# Fitting a minibinder to a winged helix-turn-helix protein

Our starting design is a 73-residue minibinder that rests three helices against a winged helix-turn-helix domain-containing protein from Gammaproteobacteria.

Here is the binder: MSPIDRFLKAMAKYEPEYAEGAAKNFIEALRENGVKRISRRALEEIIRRLRRYGMKDERALRKVRRAFEPLLQ

And here is its target: MEFLDFGDMPKMTPIIGKLPKLGTNKADILMFLLSGDQPTNKQMGNKLDCVSSAARICELRQDGWLIEAHKIPYRTEMGKDVYYCKYYLMNLQDVLTHPRVQQFIEWHRKRKQ

A model of the two together, with the target as the first chain:
Amino acid sequence: MEFLDFGDMPKMTPIIGKLPKLGTNKADILMFLLSGDQPTNKQMGNKLDCVSSAARICELRQDGWLIEAHKIPYRTEMGKDVYYCKYYLMNLQDVLTHPRVQQFIEWHRKRKQ
Amino acid sequence: MSPIDRFLKAMAKYEPEYAEGAAKNFIEALRENGVKRISRRALEEIIRRLRRYGMKDERALRKVRRAFEPLLQ
């Protein structure tokens, strides 16, 4: 089969990144993103006991996961203007239809039981 | 809009240093769907859509082209 034009391409399985091994911090962070919660670095660190969620996000991005950061400004009680980031998969709804992603979610849940 | 167009749109807005990895995953998806080769026309359409969707980094675009080269006719 050849693609001569996108208009002629049949439906394909969604394009996903490399699935991490279960039991790793990368797998836990990916699962957090797959849930649709859009976690912050603090939430990932607190909930997952992960020592460097930013490094794991970088590794997931290198594995082909389209992870974006949404910057949210706020003002501290001390009056400083700061921000935090929420992370999310840019193509989450397509990713969730992939059979291997669905299997990963199922195995991750069974592991945490 | 097709799932492929949604992926390219997201990829075009992505950090340029990760564009090659995203392209390799696209290629893997093509192989999983039985695609052995693509024409140069199909590759140029992929690049054109990435540009249209906002990918401005020419080094990233060159890396994407390079990733697809083994699939060219």

The binder's first two helices cover the target's Met12, Ile15 and Leu66, with salt bridges to Asp94 and Arg100. Its third helix meets the target's Phe3 and Phe6. Every structure, gain, loss and tie here is computed rather than measured. Each variant mutates the best binder so far, which we call the parent.

## Variant 1

We begin with phenylalanine 7 to methionine and isoleucine 38 to valine. Phe7 touches the target's Ile15 and Leu66, and Ile38 its Phe3. Under these mutations, predicted affinity falls sharply, so the parent stays. No reliable binding arrangement emerges, and we cannot yet apportion blame.

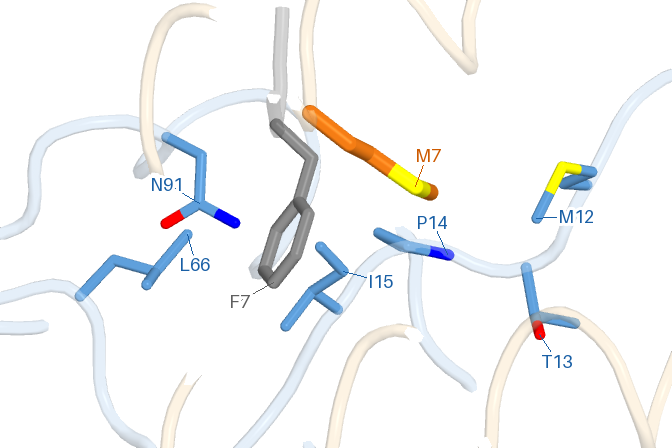
Phenylalanine 7 to methionine, old side chain gray and new orange, with target residues including Ile15 and Leu66 in blue. Only one of the repeated predictions is pictured each time, with dashes for its possible hydrogen bonds; the discussion ignores those that don't recur across predictions.

## Variant 2

Next, arginine 49 to glutamate alters a residue lying against the target's Phe6. With glutamate installed, we expect an equivalent binder, and keep the parent. Glu49 finds no lasting partner, suggesting that the old contact contributes little.

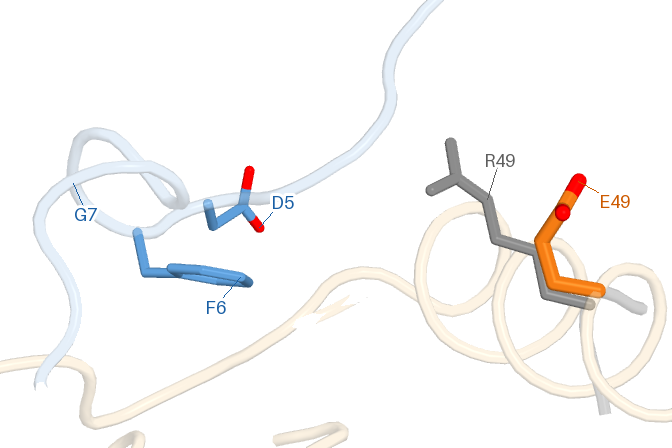
Arginine 49 to glutamate, near the target's Asp5 and Phe6.

## Variant 3

Serine 39 to tryptophan enlarges a loop residue that grazes the target's Phe3 and Leu4. What happens to modelled binding? It stays put, as does the parent. Trp39 meets the target's Phe3 and Asp5 and forms a backbone hydrogen bond with Leu4, so added contact need not pay.

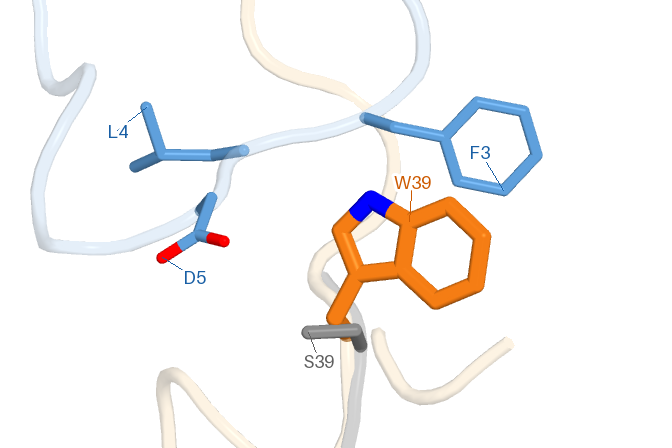
Serine 39 to tryptophan, beside the target's Phe3, Leu4 and Asp5.

## Variant 4

Now take proline 3 to histidine, in the first helix against the target's Asp94. This binder is predicted to hold far more tightly, and becomes the parent. His3 keeps that contact, touches the target's Met12 and hydrogen-bonds to its backbone, while the binder's Phe26 also reaches Met12. The likely advantage is a hydrogen-bond donor, which proline lacks.

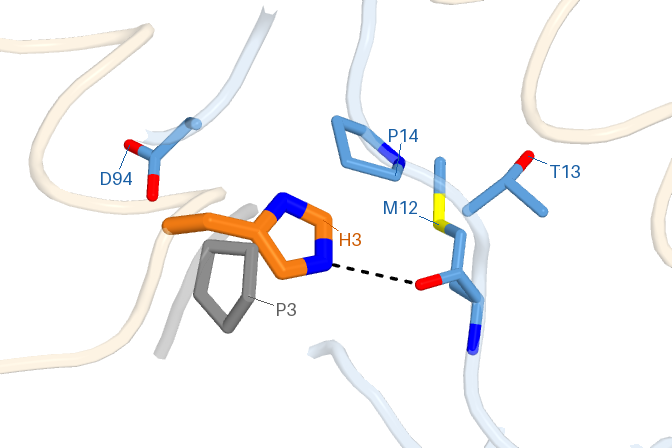
Proline 3 to histidine, with the target's Met12 and Asp94.

## Variant 5

Leucine 30 to tryptophan changes a second-helix contact with the target's Met12. Binding afterward is computed to be weaker, so we keep leucine. Trp30 adds the target's Leu4 and Met9, but the binder's Phe26 loses Met12, and its Asn33 loses a hydrogen bond to the target's Thr13 backbone. The bulky ring may disturb its neighbours.

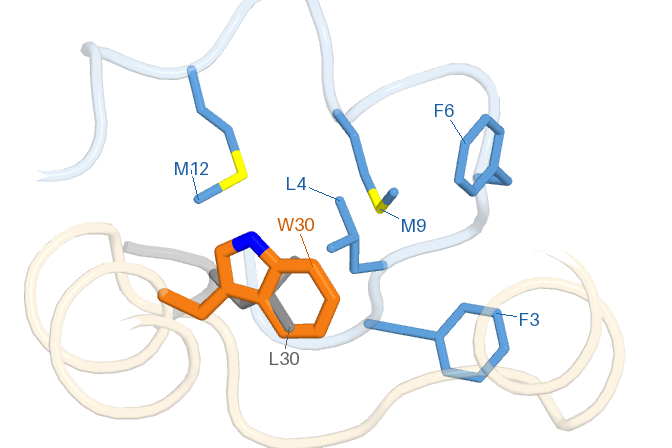
Leucine 30 to tryptophan, among the target's Leu4, Met9 and Met12.

## Variant 6

Here we pair tyrosine 18 to glutamine with asparagine 33 to isoleucine, both in the second helix. Tyr18 touches the target's Arg61 and Gln62; Asn33 touches its Met12 and hydrogen-bonds to Thr13. Under this pair, predicted affinity drops steeply, and the parent stands.

Gln18 retains only Arg61, while Ile33 meets the target's Pro10 and Met12 without bonding to Thr13. Either mutation could be responsible.

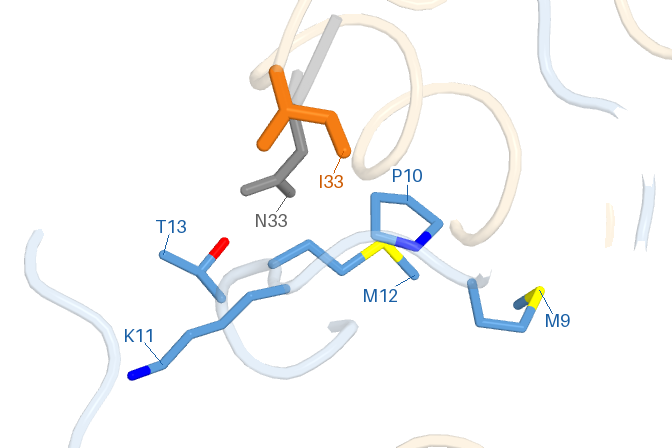
Asparagine 33 to isoleucine, near the target's Pro10, Met12 and Thr13.

## Variant 7

Phenylalanine 7 to tyrosine adds a hydroxyl to the ring on the target's Ile15 and Leu66. With tyrosine installed, we expect a better binder, and carry it forward. The ring keeps both partners, and the binder's Ser2 and His3 now reach the target's Pro10. A subtle repositioning may help, though Tyr7's own contacts do not explain the gain.

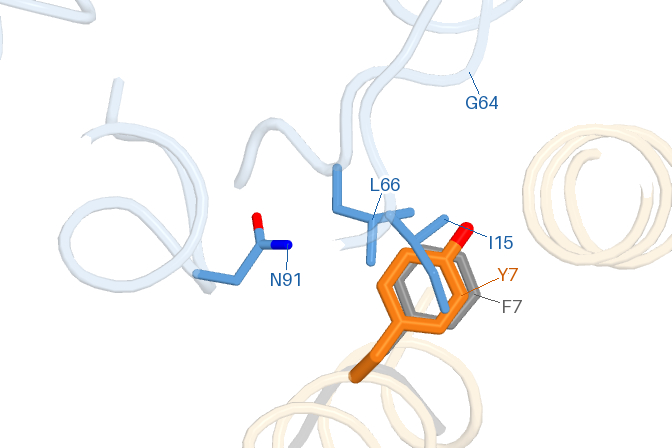
Phenylalanine 7 to tyrosine, with the target's Ile15, Gly64 and Leu66.

## Variant 8

Consider asparagine 25 to alanine together with asparagine 33 to tyrosine. From the second helix, Asn25 hydrogen-bonds to the target's backbone at Asp63 and Gly64, while Asn33 engages its Met12 and Thr13. What happens to predicted binding is that it rises, and both mutations join the parent.

Ala25 only brushes the target, whereas Tyr33 spreads over its Met1, Pro10, Lys11 and Met12. The binder's Tyr7 now hydrogen-bonds to the Gly64 backbone. These gains plausibly outweigh the lost asparagine bonds, but neither mutation earns sole credit.

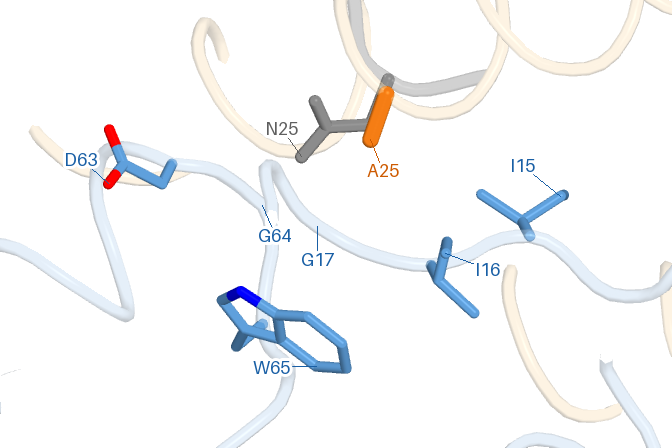
Asparagine 25 to alanine, near the target's Ile16, Asp63 and Gly64.

## Variant 9

Leucine 30 to methionine revisits a contact with the target's Met12. The prediction puts this binder on par with the parent, which stays. Met30 keeps Met12 and adds the target's Phe3; a flexible hydrophobic chain of similar size seems acceptable here.

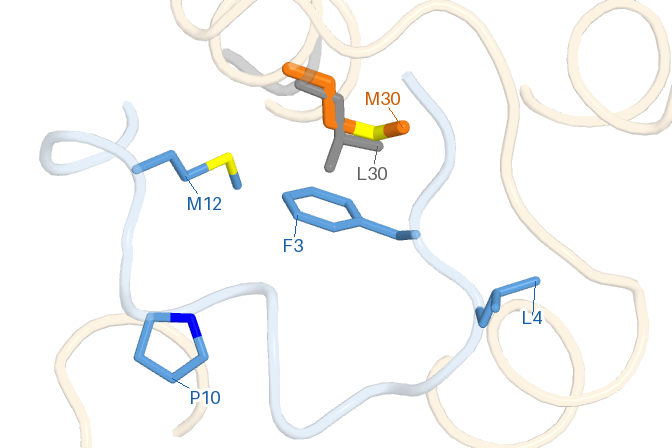
Leucine 30 to methionine, beside the target's Phe3 and Met12.

## Variant 10

Alanine 29 to methionine lengthens a second-helix side chain facing the target's Met12 and Ile15. Modelled binding after this mutation is greatly reduced, so alanine remains. Met29 gains no partners, while the binder's Ile4 and Tyr33 lose the target's Met12 and Met1, respectively. There is probably room only for something small.

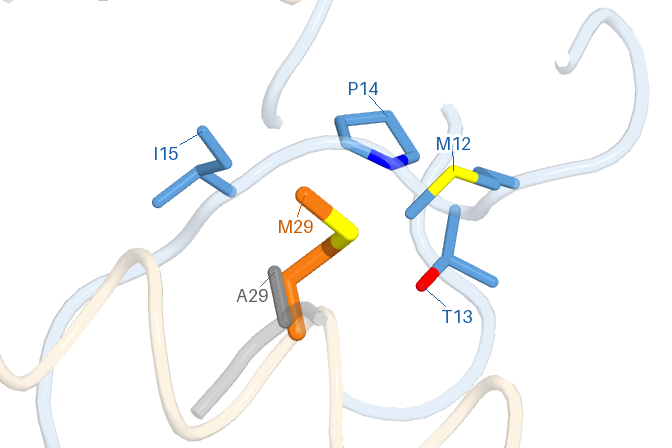
Alanine 29 to methionine, with the target's Met12 and Ile15.

## Variant 11

Now we combine phenylalanine 26 to leucine and leucine 30 to glutamate. Both original residues touch the target's Met12, and Phe26 also its Ile15. Under these mutations, computed affinity plunges, and we keep neither. Leu26 holds only Ile15, and Glu30 has no stable contact. Shrinking one side chain and charging another probably strips hydrophobic cover from Met12.

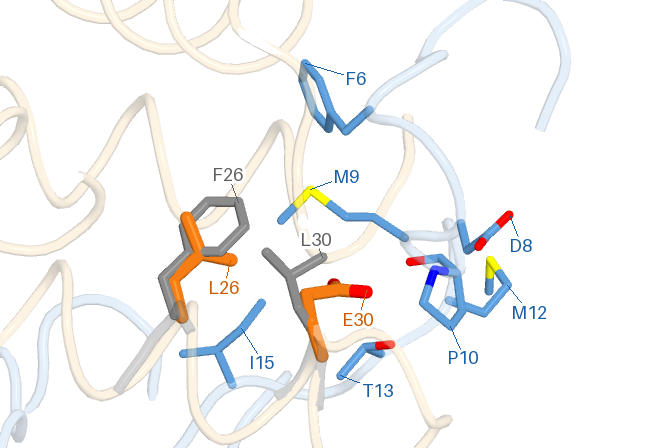
Phenylalanine 26 to leucine and leucine 30 to glutamate, around the target's Met12 and Ile15.

## Variant 12

Tyrosine 18 to glutamine returns alone, replacing a ring on the target's Cys58, Arg61 and Gln62. With glutamine installed, the binder is predicted to be equivalent, and the parent stays. Only the Arg61 contact survives, so the ring seems dispensable. That points to Ile33 in variant 6, although the parent has since changed.

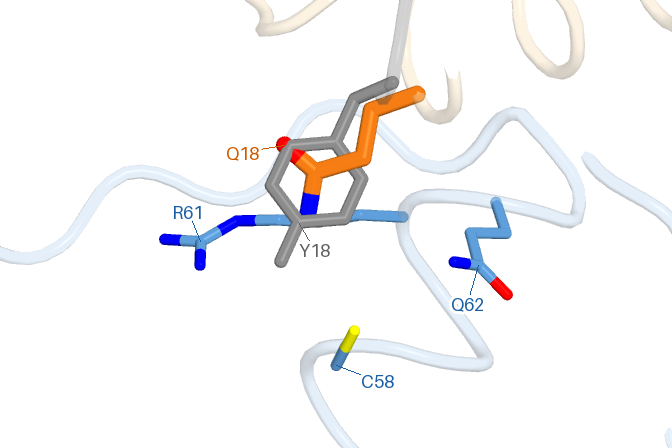
Tyrosine 18 to glutamine, with the target's Cys58, Arg61 and Gln62.

## Variant 13

Next come arginine 6 to lysine and tyrosine 14 to phenylalanine. Arg6 forms the salt bridge to the target's Asp94; Tyr14, in a loop, touches its Arg61 and Leu66 and hydrogen-bonds to the backbone of Trp65 and Ile67. What happens to predicted binding? It goes down, and the parent holds.

Lys6 preserves the bridge, but Phe14, lacking the hydroxyl, loses those hydrogen bonds. The binder's His3 also loses its bond to the target's Met12. The hydroxyl is a reasonable suspect, though it is not tested alone.

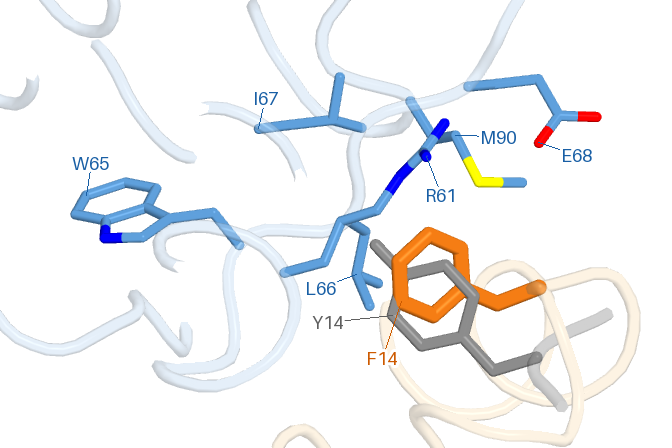
Tyrosine 14 to phenylalanine, beside the target's Trp65, Leu66 and Ile67.

## Variant 14

Isoleucine 38 to valine trims a loop residue now resting on the target's Leu4. We expect binding level with the parent, which we retain. Val38 still reaches Leu4. This tolerance suggests that Met7 drives the loss in variant 1, albeit in a different parent.

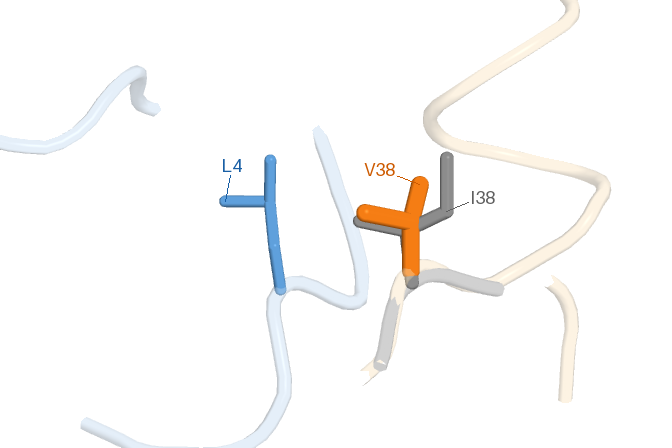
Isoleucine 38 to valine, next to the target's Leu4.

## Variant 15

Phenylalanine 26 to leucine, by itself, replaces the ring spanning the target's Met12 and Ile15. Computed binding afterward is reduced, so phenylalanine stays. Leu26 loses Met12, apparently lacking the reach. The drop is smaller than in variant 11, implying that Glu30 adds harm there.

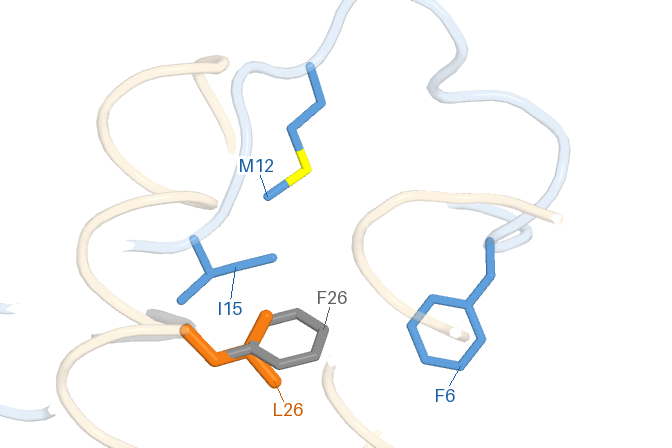
Phenylalanine 26 to leucine, among the target's Phe6, Met12 and Ile15.

## Variant 16

Histidine 3 to tyrosine swaps a ring that touches the target's Met12, Pro14 and Asp94. Under this mutation, predicted affinity declines, and we keep histidine. Tyr3 lies against the target's Thr13, Pro14 and Asp94 but misses histidine's hydrogen bond to the Met12 backbone. Its longer side chain probably puts the donor out of position.

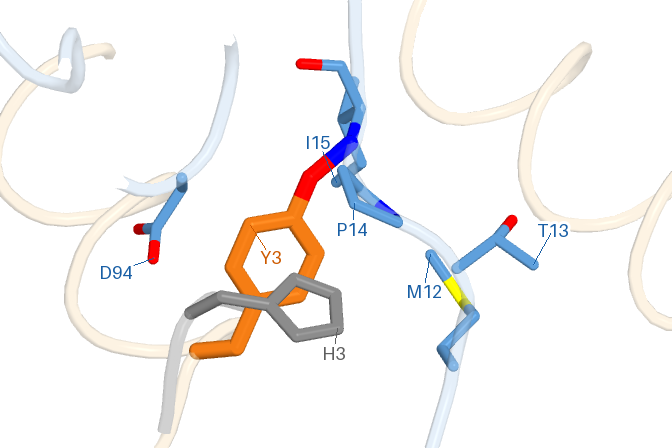
Histidine 3 to tyrosine, near the target's Met12, Pro14 and Asp94.

## What this target wants

The best design is variant 8, predicted to bind far better than the start. It carries proline 3 to histidine, phenylalanine 7 to tyrosine, asparagine 25 to alanine and asparagine 33 to tyrosine.

Here is its sequence: MSHIDRYLKAMAKYEPEYAEGAAKAFIEALREYGVKRISRRALEEIIRRLRRYGMKDERALRKVRRAFEPLLQ

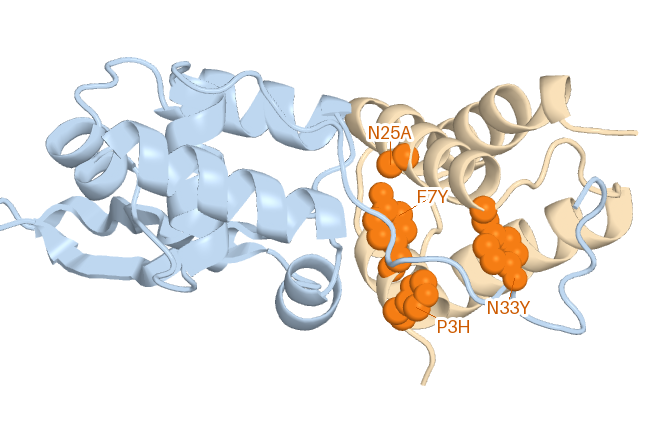
The final complex, target pale blue and binder pale orange, with side chains changed from the start as orange spheres.

The predictions favor a closely fitted hydrophobic surface over the target's Met12, Ile15 and Leu66. On the binder, that means tyrosine at 7, phenylalanine at 26, a small alanine at 29, and leucine or methionine at 30. Around this patch, they favor hydrogen bonds to the target's backbone from His3 and probably Tyr14, along with Ala25 and Tyr33 as a pair.

Binder positions 18, 38, 39 and 49 tolerate the substitutions we have seen. The things to avoid, by these predictions, are extra bulk at 29, a large ring or negative charge at 30, and giving up the histidine at 3 or the aromatic rings at 26 and probably 7.